# Designing a nanobody against a bacterial DUF1858 domain-containing protein

Target, the DUF1858 domain-containing protein: MTSSGTVVHLQSKAMDRTGITREQLETMRIKDLLDAFPETAAVLYNHFGASCFGCPAVQKERLETGVLVHQADADHFYRDVMEEIQSVRTEKLD

Starting nanobody, numbered sequentially along its chain: QVQLVESGGGLVQPGGRLRLSCAASGFTGRIKLTQWYRQSPGTERELVAAIISENGRTDYGDSVKGRFTISRDNAKTTVYLEMNSLKPEDTATYYCSAINRRGEYWGRGTQVTVSS

Modelled complex:
Amino acid sequence: MTSSGTVVHLQSKAMDRTGITREQLETMRIKDLLDAFPETAAVLYNHFGASCFGCPAVQKERLETGVLVHQADADHFYRDVMEEIQSVRTEKLD
Amino acid sequence: QVQLVESGGGLVQPGGRLRLSCAASGFTGRIKLTQWYRQSPGTERELVAAIISENGRTDYGDSVKGRFTISRDNAKTTVYLEMNSLKPEDTATYYCSAINRRGEYWGRGTQVTVSS
Repeated sequence: MTSSGTVVHLQSKAMDRTGITREQLETMRIKDLLDAFPETAAVLYNHFGASCFGCPAVQKERLETGVLVHQADADHFYRDVMEEIQSVRTEKLD
Repeated sequence: QVQLVESGGGLVQPGGRLRLSCAASGFTGRIKLTQWYRQSPGTERELVAAIISENGRTDYGDSVKGRFTISRDNAKTTVYLEMNSLKPEDTATYYCSAINRRGEYWGRGTQVTVSS
């Protein structure tokens, strides 16, 4: 929590977005993914559900475990995650 | 500058209703996910509700399912939390959170107190 205002205190950890691979993603913990690539929160929510964000133990799990637990389609899940991390979003803005 | 401003909190009797608002301004880039969290003194922060910007999908914490509803206005700049059938256990500071590619942003919170 920041000490004042609405500005986020949390800083994403720097990781090379252009070099991330599915194999690297499979072994990351959910917490590590969200720290490095906060934009992927929506992808995780869409595939795993919002309840996983309210459970600290779930956030320590690896993505590959999360895919199995939530019965997600692994190929589509990792494609969506990689697209979110690597995309240049220039066509539609809110 | 980026701002998230919560409003609508207050004191209400058990069984009552409140509507919280979270107004977002100054964001560069698309907000991907908006969430409501709450926290009582001495406890960990608890997810209450979330809404995905892209498809409008919502989900809720187990303790509020069926009683609370998260929604967005047509301009997609304000997210609401409608709270029905309020219980003393819902007493907490409620925080709005928005996430985009640049990070996670939080409001200052609004107090909700449910007391007879």

All structures and binding outcomes here are computed predictions and have not been measured.

## 1. Lys32→Arg and Arg101→Asp

Q: Which is predicted to bind more tightly, the starting nanobody or its Lys32→Arg, Arg101→Asp variant?

A: The starting nanobody. Its CDR1 Lys32 forms a salt bridge with target Glu84, while its CDR3 Arg101 sits against the like-charged target Arg17. The variant cannot be placed reliably on the target, and neither replacement can be blamed alone.

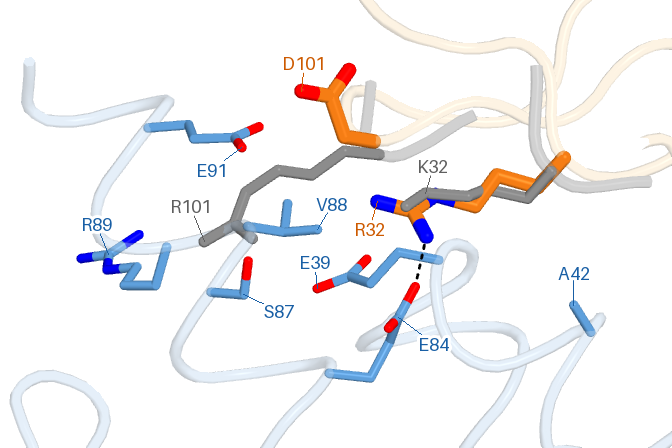
Lys32→Arg and Arg101→Asp (old side chains gray, new orange), with target residues including Glu39, Glu84 and Arg89 (blue). Here and below, any dashes link polar atoms that lie close in one sampled model; a bond that most other predictions lack is treated as absent in the text.

## 2. Leu33→Phe

Q: Is binding expected to be tighter, looser or the same with Leu33→Phe?

A: Much looser. In CDR1, Leu33 rests against Ala41 and Tyr45 on a target helix. Phenylalanine yields no dependable complex, perhaps because its ring is too bulky here.

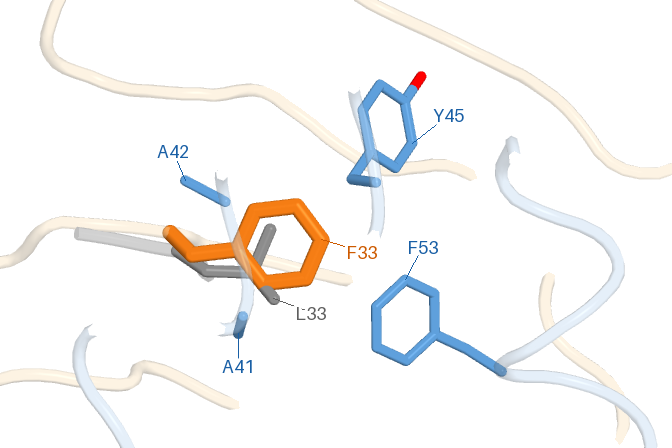
Leu33→Phe beside target Ala41, Ala42, Tyr45 and Phe53.

## 3. Tyr105→Trp

Q: Does predicted binding rise after Tyr105→Trp?

A: No, it falls. Tyr105 in CDR3 only grazes target Thr6 and Val8. The larger ring's position is uncertain, so the contacts leave the loss unexplained.

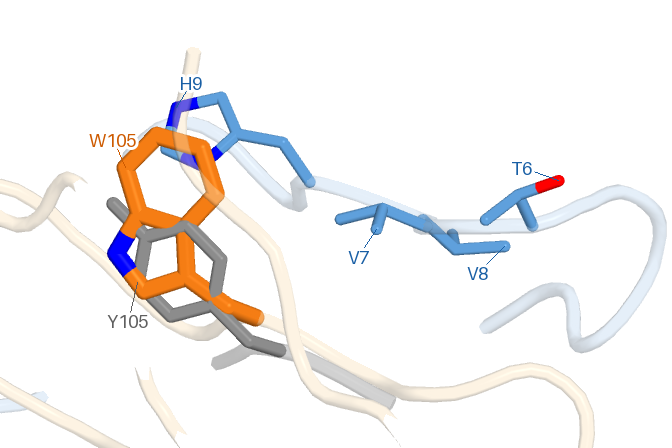
Tyr105→Trp with target Thr6 through His9.

## 4. Ile52→Phe

Q: Which should bind more tightly in the model, the Ile52→Phe variant or the best design so far?

A: The best design so far, by a wide margin. Its CDR2 Ile52 lies against target Tyr45 and Asn46. The variant has no clear binding arrangement, suggesting little room for a ring.

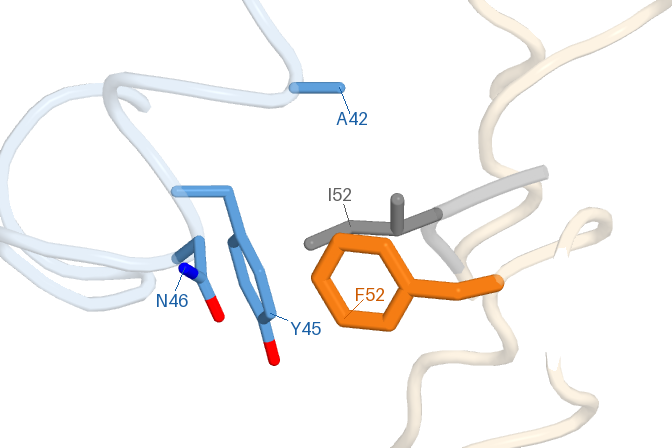
Ile52→Phe near target Ala42, Tyr45 and Asn46.

## 5. Ile52→Val and Asn100→Asp

Q: What is the computed verdict on Ile52→Val with Asn100→Asp: tighter, looser or the same?

A: Looser. Valine trims a side chain touching target Tyr45 and Asn46, and aspartate adds negative charge where binder Asn100 brushes target Pro38 and Glu39. Repulsion is plausible, but no reliable structure confirms it.

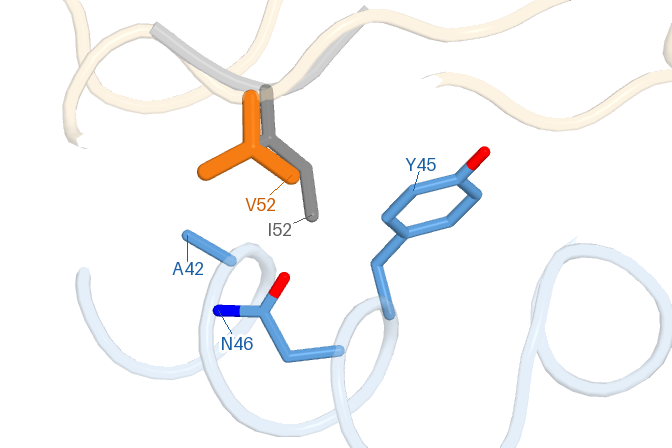
Ile52→Val with target Ala42, Tyr45 and Asn46.

## 6. Leu33→Pro

Q: Does modelled binding rise after Leu33→Pro?

A: No, it falls sharply. The variant's placement is unresolved. Proline lacks leucine's reach toward target Ala41 and Tyr45 and also restricts the backbone; either could matter.

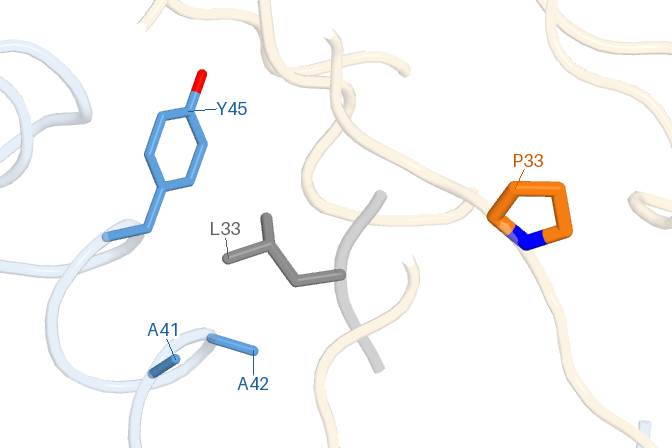
Leu33→Pro laid onto the earlier design's pose, with target Ala41, Ala42 and Tyr45.

## 7. Arg101→Trp

Q: Compare the Arg101→Trp variant with the best design so far: which has tighter predicted binding?

A: The variant, so Trp101 is carried forward. Binder Arg101 lies against target Glu39 and Arg17, bringing positive charges together. Tryptophan keeps the Glu39 contact, reaches target Val88 and Lys92, and gains a backbone hydrogen bond to target Ser12, as does binder Arg102. Binder Lys32 also settles against target Glu84. The gain probably comes from relieving repulsion and covering nonpolar surface with a broad ring.

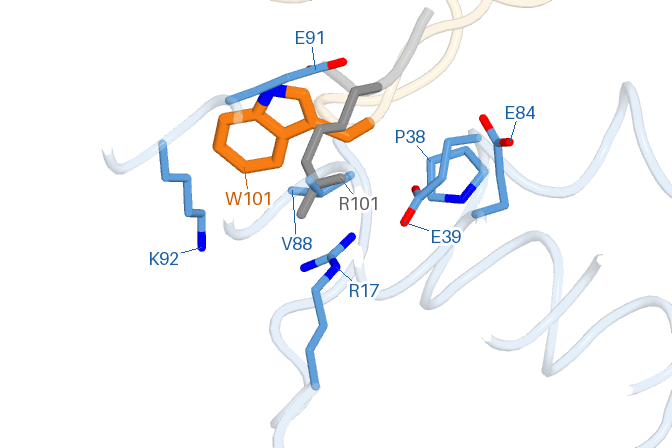
Arg101→Trp with target residues including Arg17, Glu39, Val88 and Lys92.

## 8. Asn100→Tyr and Tyr105→Val

Q: Do Asn100→Tyr and Tyr105→Val together make predicted binding tighter, looser or the same?

A: Far looser. In the best design so far, Tyr105 lies on target Val7 and His9 and hydrogen-bonds to the latter. Valine removes that ring, while tyrosine at binder position 100 adds bulk near target Pro38 and Glu39. No trustworthy complex emerges, and the two effects cannot be separated.

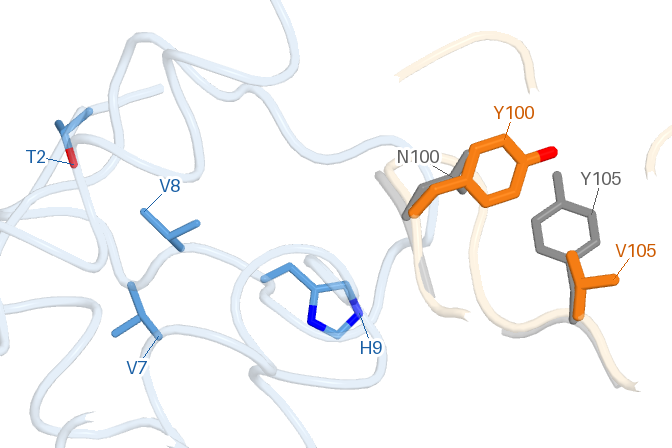
Asn100→Tyr and Tyr105→Val with target Thr2, Val7, Val8 and His9.

## 9. Phe27→Glu

Q: Is binding expected to rise after Phe27→Glu?

A: No, it falls. Phe27 in CDR1 has no lasting target contact, and the variant's placement is uncertain. Contacts offer no explanation, though the ring may support the loop's shape.

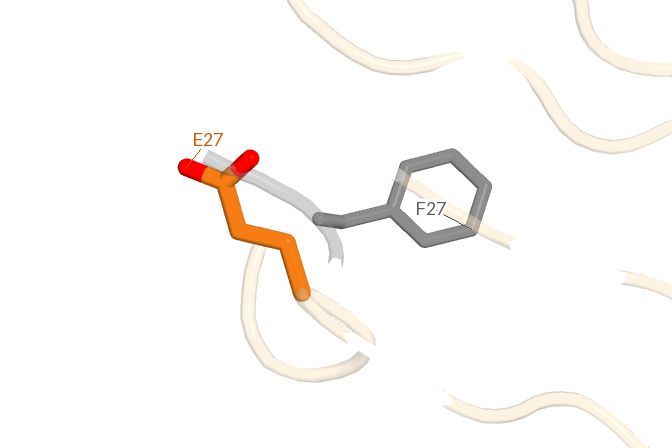
Phe27→Glu, with no target residue close enough to draw.

## 10. Asn100→Asp

Q: Which is computed to bind more tightly, the Asn100→Asp variant or the best design so far?

A: The best design so far. Both side chains only skim target Pro38 and Glu39, but the variant loses backbone hydrogen bonds from binder Arg102 to target His9 and Ser12, and from binder Glu104 to target Leu10. The new charge may shift CDR3 away from the target strand.

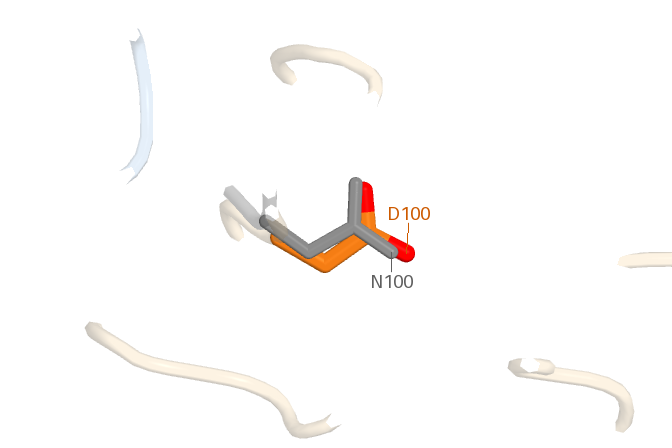
Asn100→Asp, with no target residue near enough to show.

## 11. Ile52→Val and Ile99→Thr

Q: What is the predicted verdict on Ile52→Val with Ile99→Thr: tighter, looser or the same?

A: Tighter, and both replacements are kept. Binder Ile52 touches target Ala42 and Tyr45 at this stage, whereas valine touches only Ala42. Binder Ile99 touches target Pro38 and Ala41, and threonine only Pro38. Framework Leu47 regains contact with target Ala50. Smaller side chains may seat the helix more comfortably, but neither replacement earns the credit alone.

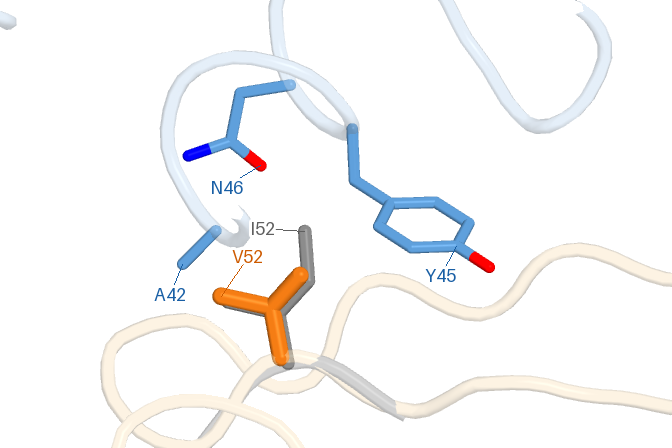
Ile52→Val beside target Ala42, Tyr45 and Asn46.

## 12. Gly29→Ile

Q: Does computed binding rise after Gly29→Ile?

A: No, it drops steeply. Gly29 in CDR1 lightly touches target Glu91, and the variant gives no convincing complex. A branched side chain may crowd the target or prevent a bend that glycine allows.

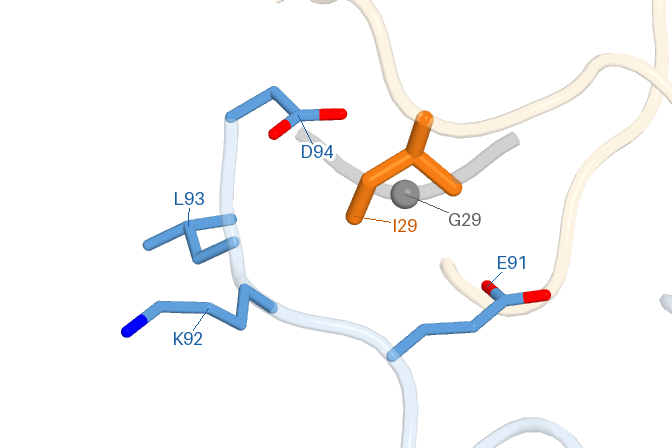
Gly29→Ile near target Glu91 through Asp94.

## 13. Asp59→Asn and Gly103→Pro

Q: Which has tighter modelled binding, the Asp59→Asn, Gly103→Pro variant or the best design so far?

A: The best design so far, by a long way. Its Asp59 touches target Tyr45 and Ala50 and hydrogen-bonds to the Ala50 backbone, while its Gly103 skims target His9 through Ser12 and Pro38. The variant's contacts are unresolved. Proline could distort CDR3, but losing aspartate's charge could also contribute.

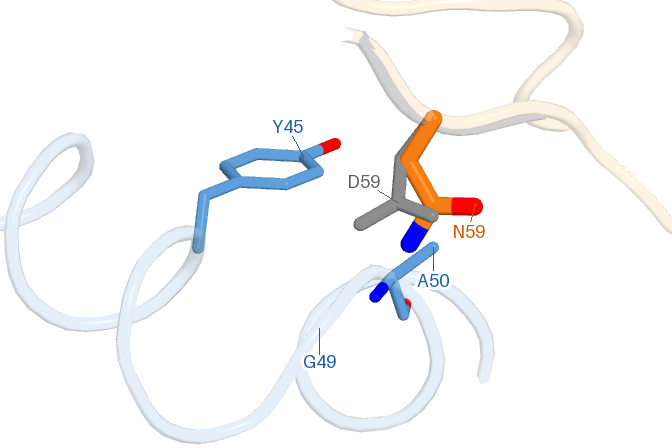
Asp59→Asn laid onto the earlier design's pose, with target Tyr45, Gly49 and Ala50.

## 14. Tyr105→Phe

Q: Is predicted binding tighter, looser or the same with Tyr105→Phe?

A: About the same, so the binder keeps Tyr105. Phenylalanine still lies on target Val7 and His9 but loses the hydrogen bond, suggesting that the ring matters more than the hydroxyl.

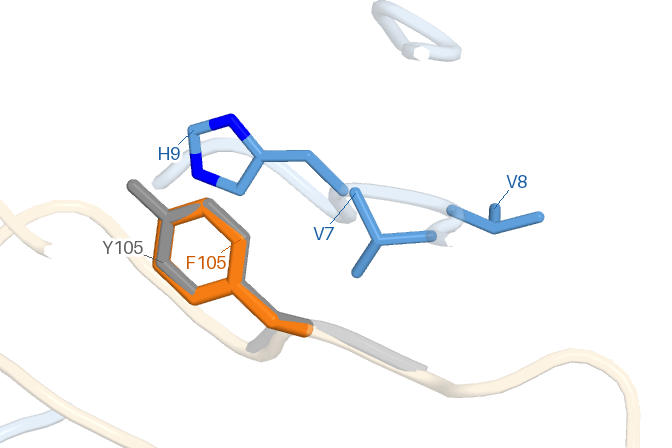
Tyr105→Phe with target Val7, Val8 and His9.

## 15. Leu33→Tyr

Q: Is binding predicted to rise after Leu33→Tyr?

A: No, it falls greatly. Like phenylalanine and proline, tyrosine leaves the complex poorly defined. The surface at target Ala41 and Tyr45 appears to suit leucine's size and flexible shape.

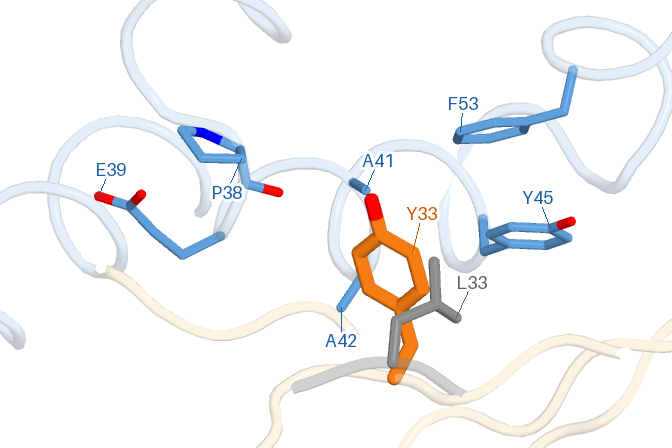
Leu33→Tyr laid onto the earlier design's pose, with target residues including Ala41, Tyr45 and Phe53.

## 16. Arg57→Tyr

Q: Which is expected to bind more tightly, the Arg57→Tyr variant or the best design so far?

A: The variant, by a wide margin, and Tyr57 is kept. In CDR2, Arg57 touches target Asn46 and hydrogen-bonds to its backbone; tyrosine instead rests against target Tyr45. Binder Leu47 moves from target Ala50 to Phe53 and Gly54, while binder Trp101 loses contact with target Glu39. The new aromatic and nonpolar packing probably outweighs the lost hydrogen bond.

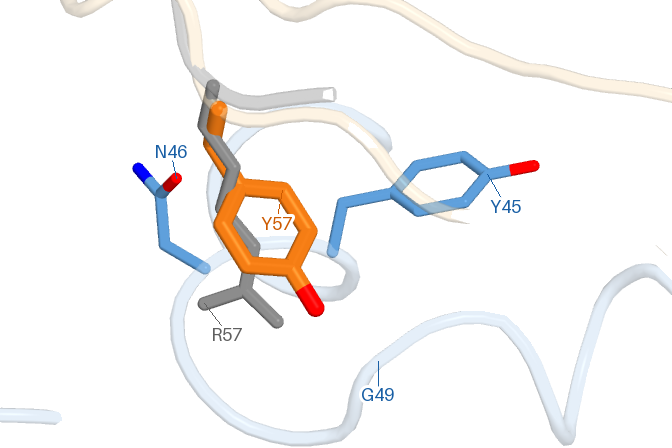
Arg57→Tyr near target Tyr45, Asn46 and Gly49.

## 17. Tyr105→Asn

Q: What is the modelled verdict on Tyr105→Asn: tighter, looser or the same?

A: Looser. Asparagine gives up tyrosine's hold on target Val7 and His9 and finds no stable partner. Binder Val2 also leaves target Val7, and backbone hydrogen bonds vanish from binder Trp101 to target Ser12 and from binder Arg102 to target His9. The ring seems to steady its neighbors.

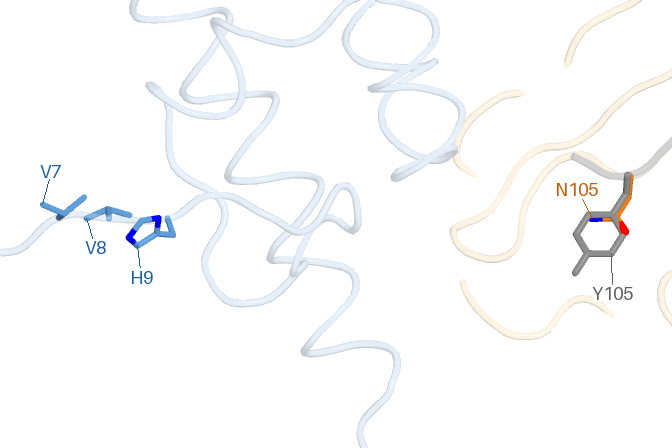
Tyr105→Asn beside target Val7, Val8 and His9.

## What this target wants from a binder

The best design overall carries Ile52→Val, Arg57→Tyr, Ile99→Thr and Arg101→Trp, and is predicted to bind far more tightly than the starting nanobody.

Final sequence: QVQLVESGGGLVQPGGRLRLSCAASGFTGRIKLTQWYRQSPGTERELVAAIVSENGYTDYGDSVKGRFTISRDNAKTTVYLEMNSLKPEDTATYYCSATNWRGEYWGRGTQVTVSS

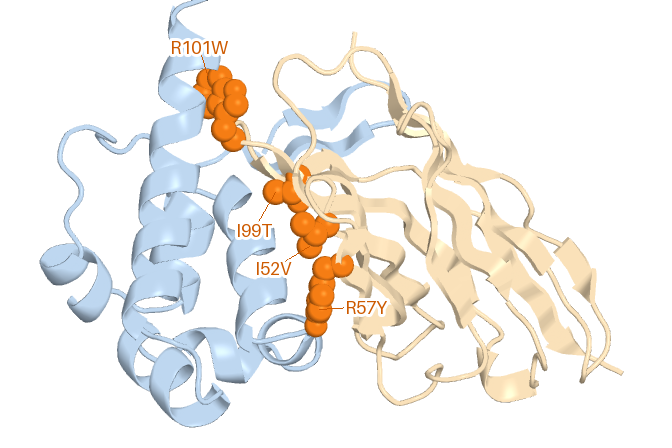
The whole final complex, with the target pale blue, the binder pale orange and side chains that differ from the start as orange spheres.

Around the target's Tyr45 helix, the predictions favor leucine at binder position 33, tyrosine at 57, and the compact pair of Val52 and Thr99. At binder position 101, they prefer tryptophan, reaching target Val88 and Lys92, over arginine near target Arg17.

Along target Thr6 through Ser12, binder Arg102, Glu104, Trp106 and Arg108 supply backbone hydrogen bonds. Binder position 105 does best with tyrosine or phenylalanine, rather than tryptophan or asparagine.

Elsewhere in the binder, the predictions argue against aromatic rings at 33 or 52, proline at 33, negative charge at 27 or 100, and bulk at Gly29. Even residues with little target contact can matter, possibly by shaping the loops.